# Fitting a minibinder to a cyclic nucleotide-binding protein

How do you cover an oily patch of helical surface while also satisfying the charges at its rim? This site, on a cyclic nucleotide-binding protein from Pseudomonadota, presents leucine, valine and methionine side chains bordered by aspartate and arginine.

Target sequence: MSERFDFTKMFRGDEEVRALKAGDVLFREGDPGDLMYVVKSGDMEIMVRNHVLEQAGPGCIVGELALVDNSPRSATVTAVTDCEVIPIDRRGFTFMIQNTPFFALHVMGVLADRLRGMNVRPLAD

Starting binder, 92 residues: SKKPTLSHLDILIELARKFLKIKTLKELQKFHEKLMKYLYKVADEKTLKFINKFEKKFKRDVKIVSFEKLKRQLFDFIFEIFLIFFKQVKNQ

The binder faces the site with helices 1 and 4. On helix 1, Ile13 rests against target Met108, and Asp10 pairs with target Arg116. Helix 4 lays Phe75, Phe79, Phe82 and Phe86 along the nonpolar patch, while its Lys90 pairs with target Asp69.

All structures and binding changes here are computed predictions, not experimental observations. Each mutant edits the working design, the best binder so far, and is compared with it. Edits carry forward only when the modelled interface improves.

## The middle of helix 4 and its neighbours

Problem: What follows from changing aspartate 10 to tryptophan and phenylalanine 86 to isoleucine?

Solution: The modelled interface deteriorates. Trp10 touches target Ala112 and Asp113 but gives up the salt bridge to Arg116. Ile86 keeps target Leu111 and Leu115 while losing Leu65 and Val68. Either edit could be responsible.

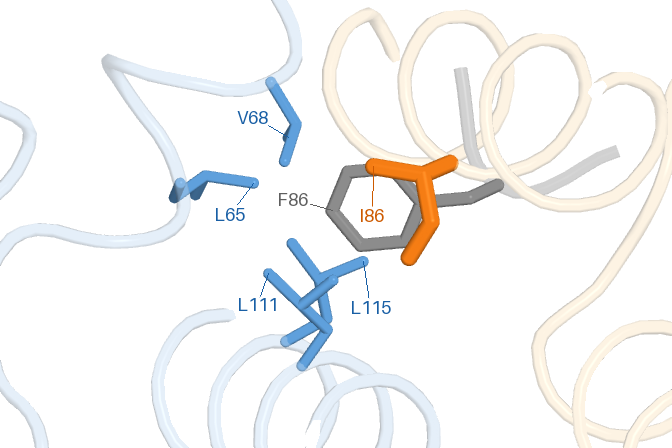
Phenylalanine 86 to isoleucine, old side chain gray and new orange, with target Leu65, Val68, Leu111 and Leu115 in blue. Throughout, dashed lines are the polar contacts of just the one model drawn; a bond that most other predictions lack is treated as absent in the text.

Problem: How does leucine 12 to tryptophan fare with phenylalanine 82 to valine?

Solution: The modelled interface deteriorates sharply. Leu12 only grazes target Met108, and Trp12 finds no lasting partner. Phe82 spans target Met108 and Leu111, whereas valine reaches only Met108, suggesting it is too short.

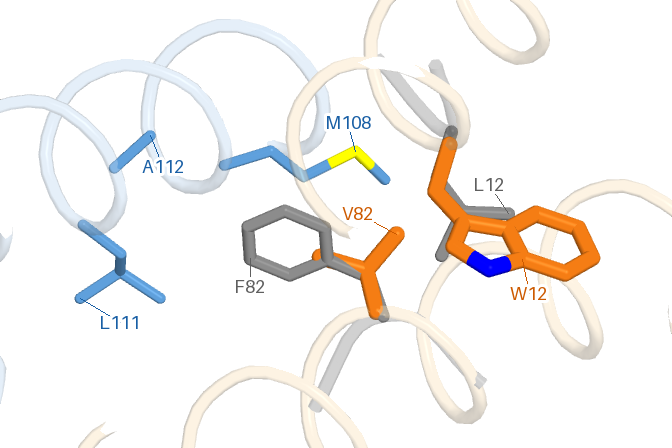
Phenylalanine 82 to valine and leucine 12 to tryptophan, beside target Met108, Leu111 and Ala112.

Problem: What about glutamate 80 to aspartate with phenylalanine 86 to tyrosine?

Solution: The modelled interface holds steady. Neither acid at position 80 engages the target. Tyr86 keeps target Leu111 and Leu115 but loses Leu65 and Val68, just as isoleucine does, so those losses alone seem affordable.

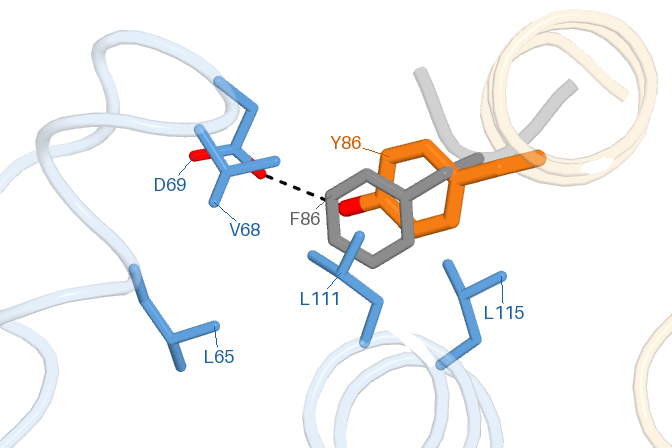
Phenylalanine 86 to tyrosine, among target Leu65, Val68, Leu111 and Leu115.

## Around target Met108

Problem: Change phenylalanine 79 to valine and phenylalanine 82 to leucine. What happens?

Solution: A large deterioration follows, and the modelled binder has no reliable placement. In the working design, Phe79 covers target Ile97, Ala104, Val107 and Met108, with the binder's Phe82 one turn along. Smaller side chains, though still oily, probably leave this surface underfilled.

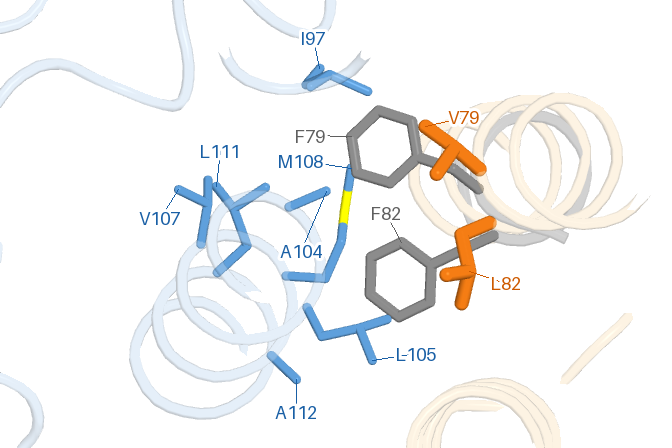
Phenylalanine 79 to valine and phenylalanine 82 to leucine, with target Ile97, Met108 and Leu111.

Problem: Suppose leucine 12 to tryptophan accompanies phenylalanine 82 to methionine. What then?

Solution: The modelled interface deteriorates badly, leaving the new contacts uncertain. Flexible methionine may be a poor substitute for a flat ring against target Met108 and Leu111, although the binder's Trp12 could contribute.

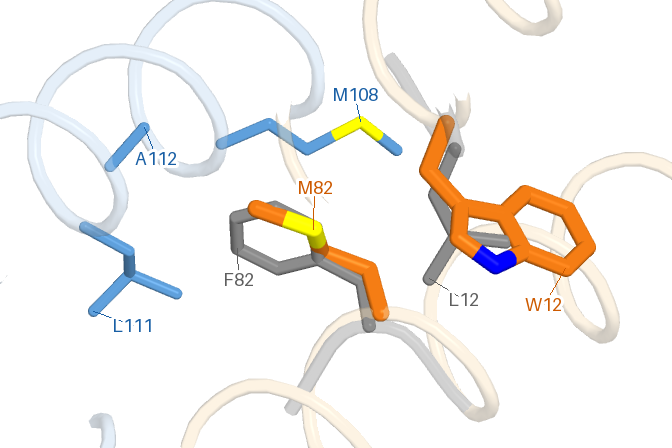
Phenylalanine 82 to methionine and leucine 12 to tryptophan, near target Met108 and Leu111.

Problem: What do isoleucine 13 to proline and phenylalanine 79 to aspartate do?

Solution: The modelled interface deteriorates severely, with no trustworthy bound arrangement. Both original residues touch target Met108. Proline tends to disrupt helices, and burying aspartate's charge against nonpolar surface is costly, so both edits are plausible causes.

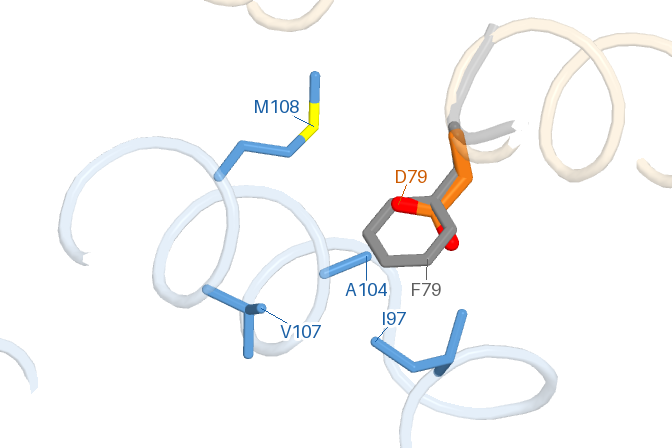
Phenylalanine 79 to aspartate, laid onto the working design's pose, with target Ile97, Ala104, Val107 and Met108.

Problem: How does the binder respond to leucine 12 to valine with phenylalanine 82 to tyrosine?

Solution: Its modelled interface is about as good as before. Val12, like leucine, only brushes target Met108. Tyr82 preserves the packing against target Met108 and Leu111, suggesting that the ring matters. Its added hydrogen bonds to the target backbone at Met108 and Ala112 bring no evident gain.

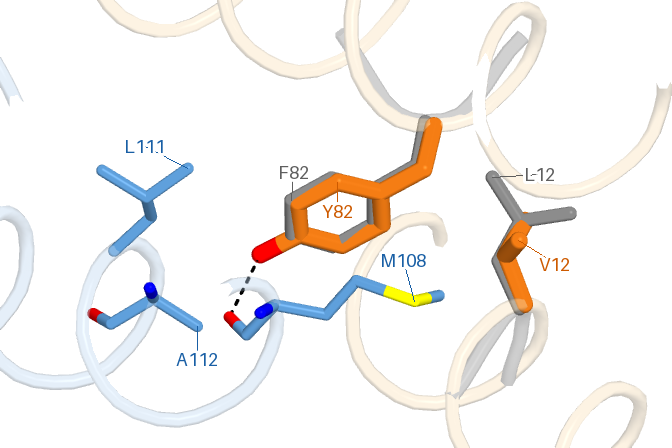
Phenylalanine 82 to tyrosine and leucine 12 to valine, with target Met108, Leu111 and Ala112.

## The rim near target Val68 and Leu115

Problem: What comes of leucine 6 to tryptophan and leucine 83 to tryptophan?

Solution: The modelled interface deteriorates. Trp6 adds target Asn119 to Leu115 and Arg116, and Trp83 adds target Phe93 and Leu111 to Val68. However, binder Phe86 loses target Val68, and binder Lys90 loses its hydrogen bond to target Ser71. The extra bulk may disturb the surrounding fit.

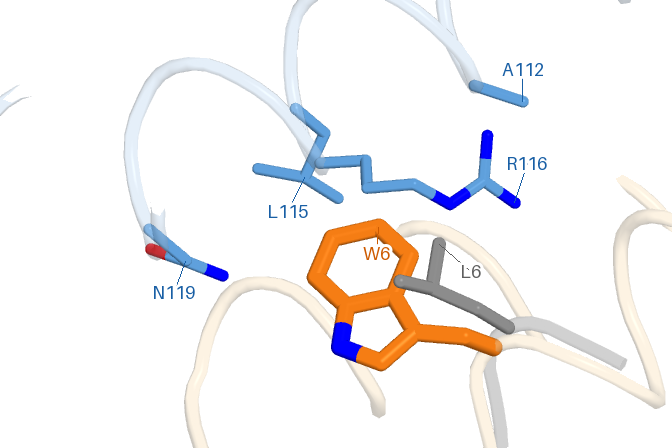
Leucine 6 to tryptophan, beside target Leu115, Arg116 and Asn119.

Problem: And isoleucine 81 to methionine with valine 89 to isoleucine?

Solution: Little changes in the modelled interface. Position 81 has no stable target contact with either residue, and Ile89 rests on target Leu115 as the chemically similar valine does.

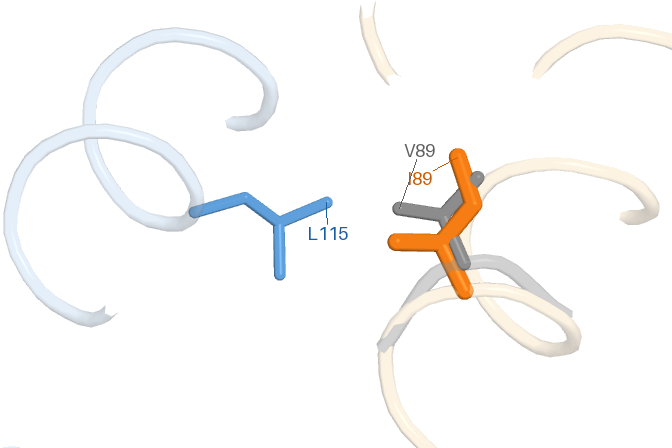
Valine 89 to isoleucine, next to target Leu115.

Problem: Where do phenylalanine 86 to isoleucine and lysine 87 to tryptophan lead?

Solution: The modelled interface deteriorates. Ile86 again reaches only target Leu111 and Leu115. Trp87 stays against target Asp69 but loses lysine's packing and backbone hydrogen bond with target Val68. Both Ile86 mutants fall behind, hinting that a ring is preferable, though neither isolates that edit.

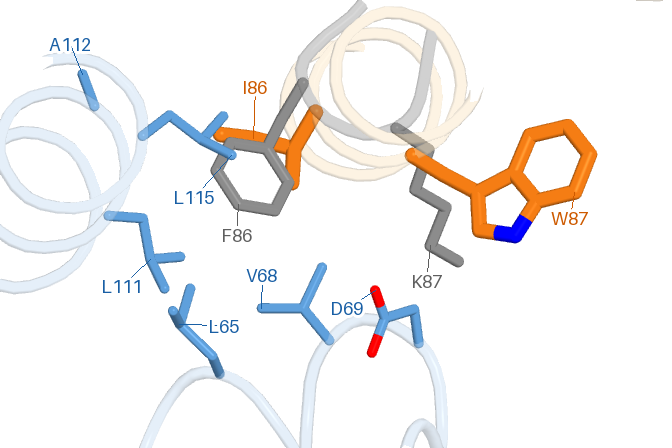
Phenylalanine 86 to isoleucine and lysine 87 to tryptophan, with target Val68, Asp69, Leu111 and Leu115.

## Along the face of helix 4

Problem: What results from arginine 72 to isoleucine plus phenylalanine 82 to asparagine?

Solution: Deterioration of the modelled interface is steep. Ile72 loses only arginine's faint contact with target Gln98 and Asn99. Asn82 keeps target Met108 but loses Leu111, and this small polar group in oily surroundings is the likelier cause.

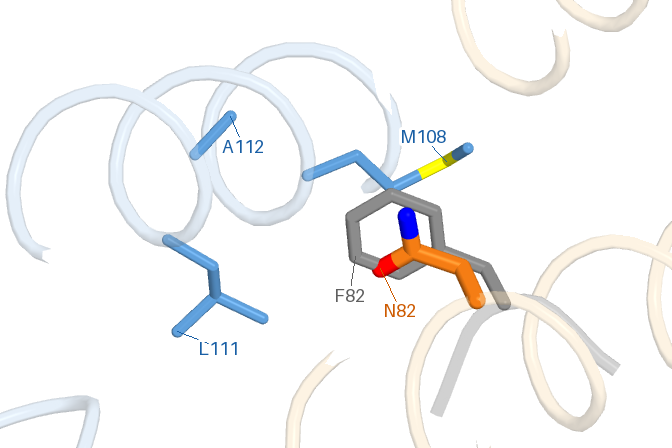
Phenylalanine 82 to asparagine, facing target Met108, Leu111 and Ala112.

Problem: Take phenylalanine 79 to leucine with lysine 90 to serine. How does this mutant compare?

Solution: Its modelled interface deteriorates. Leu79 retains target Ala104 and Met108 but misses Ile97 and Val107. Short, neutral Ser90 loses the salt bridge to target Asp69 and the hydrogen bond to target Ser71. Reduced bulk and lost charge pairing may both matter.

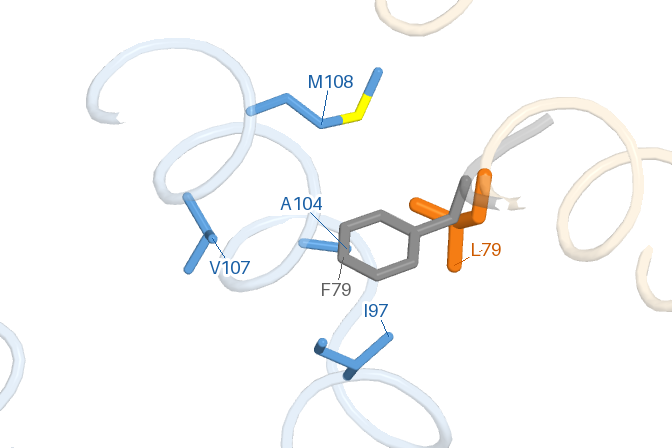
Phenylalanine 79 to leucine, among target Ile97, Ala104, Val107 and Met108.

Problem: What if phenylalanine 79 to leucine comes with phenylalanine 82 to leucine?

Solution: The modelled interface deteriorates greatly, and the binder cannot be placed with confidence. Both rings that cover target Met108 are gone, and leucine's hydrophobicity apparently cannot make up for their shape.

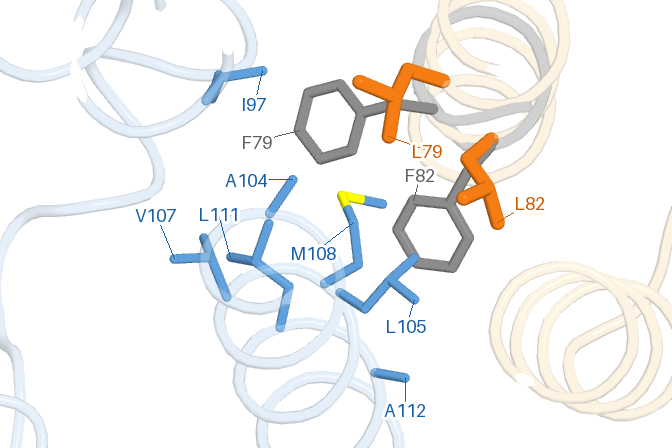
Phenylalanines 79 and 82 to leucine, with target Ile97, Met108 and Leu111.

Problem: What happens with phenylalanine 75 to methionine and lysine 87 to methionine?

Solution: The modelled interface improves greatly, and this mutant becomes the working design. Met75 touches target Pro101 and Ala104, as phenylalanine does. Met87 keeps target Asp69 but loses Val68. Elsewhere, binder Lys90 trades its bond with target Ser71 for packing against target Leu65, and binder Phe86 leaves target Val68. These contacts do not explain the gain, and neither edit is tested alone.

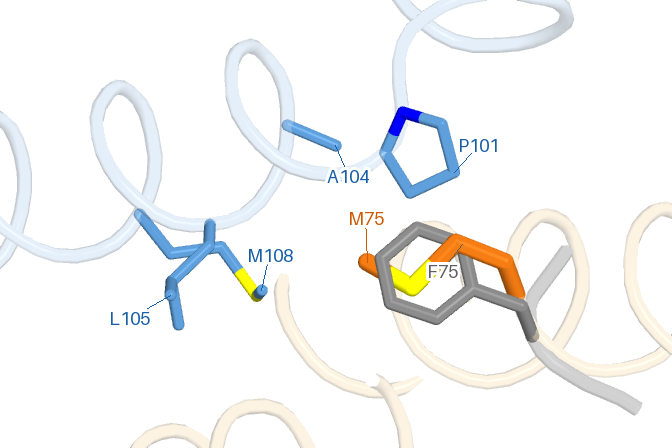
Phenylalanine 75 to methionine, beside target Pro101, Ala104, Leu105 and Met108.

Problem: On this working design, what do phenylalanine 82 to leucine and phenylalanine 86 to tyrosine do?

Solution: The modelled interface deteriorates sharply. Tyr86 preserves contact with target Leu65, Leu111 and Leu115, but Leu82 loses target Leu111, and binder Ile13 slips off target Met108. Since an earlier mutant tolerates Tyr86, suspicion falls on Leu82.

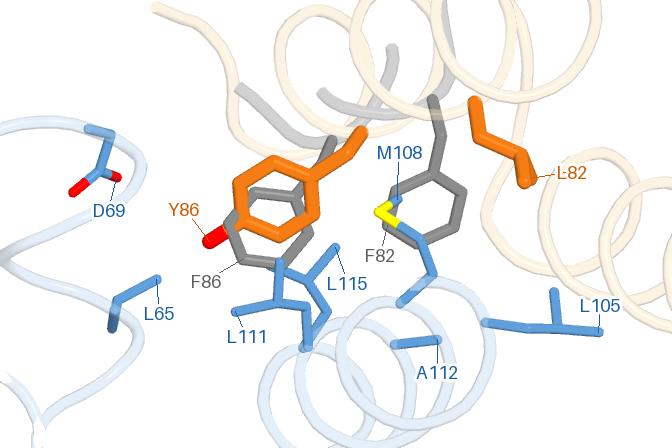
Phenylalanine 86 to tyrosine and phenylalanine 82 to leucine, with target Leu65, Met108, Leu111 and Leu115.

Problem: How do phenylalanine 79 to tyrosine and methionine 87 to lysine fare?

Solution: The modelled interface improves, so both edits enter the working design. Tyr79 keeps a ring against target Ile97 and Met108 while losing Ala104 and Val107. Restored Lys87 touches target Asp69, as methionine does. Its positive charge might suit that acid, but the contacts leave the gain unexplained.

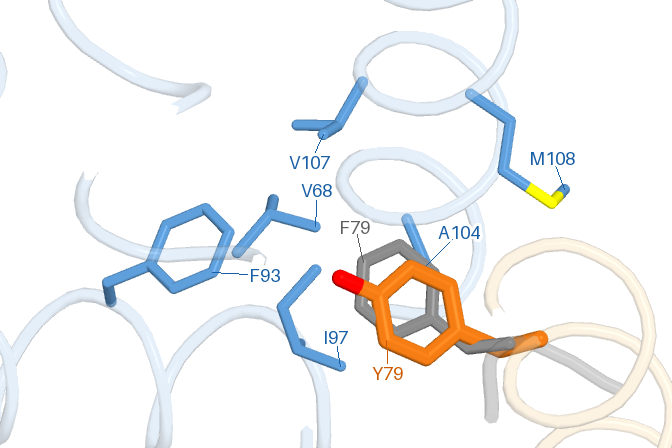
Phenylalanine 79 to tyrosine, among target Phe93, Ile97, Ala104, Val107 and Met108.

## The whole interface

The best design overall: SKKPTLSHLDILIELARKFLKIKTLKELQKFHEKLMKYLYKVADEKTLKFINKFEKKFKRDVKIVSFEKLKRQLMDFIYEIFLIFFKQVKNQ

It differs from the start by phenylalanine 75 to methionine and phenylalanine 79 to tyrosine. Its interface is confidently modelled and greatly improved, so that advantage does not require Met87.

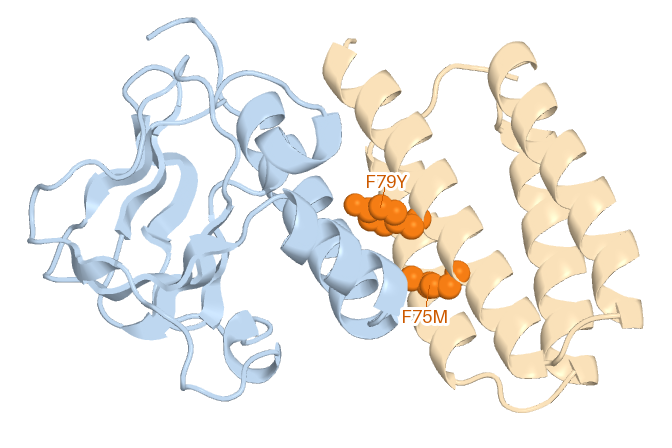
The final complex, target pale blue and binder pale orange, with binder Met75 and Tyr79 as orange spheres.

The predictions favor aromatic rings at binder positions 79 and 82, over target Ile97, Met108 and Leu111. The best combination has tyrosine at 79 with methionine at 75, although Met75 ends without a steady target contact. Phenylalanine or tyrosine serves at 82, and also at 86, against target Leu111 and Leu115. Around this core, the favored design keeps nonpolar Leu6, Ile13 and Leu83, and pairs Asp10 with target Arg116 and Lys90 with target Asp69.

With the caution that these edits come in pairs, the predictions argue against non-aromatic replacements at 79, 86 and especially 82, proline within helix 1, tryptophans crowded at the rim, and removal of the rim's salt bridges.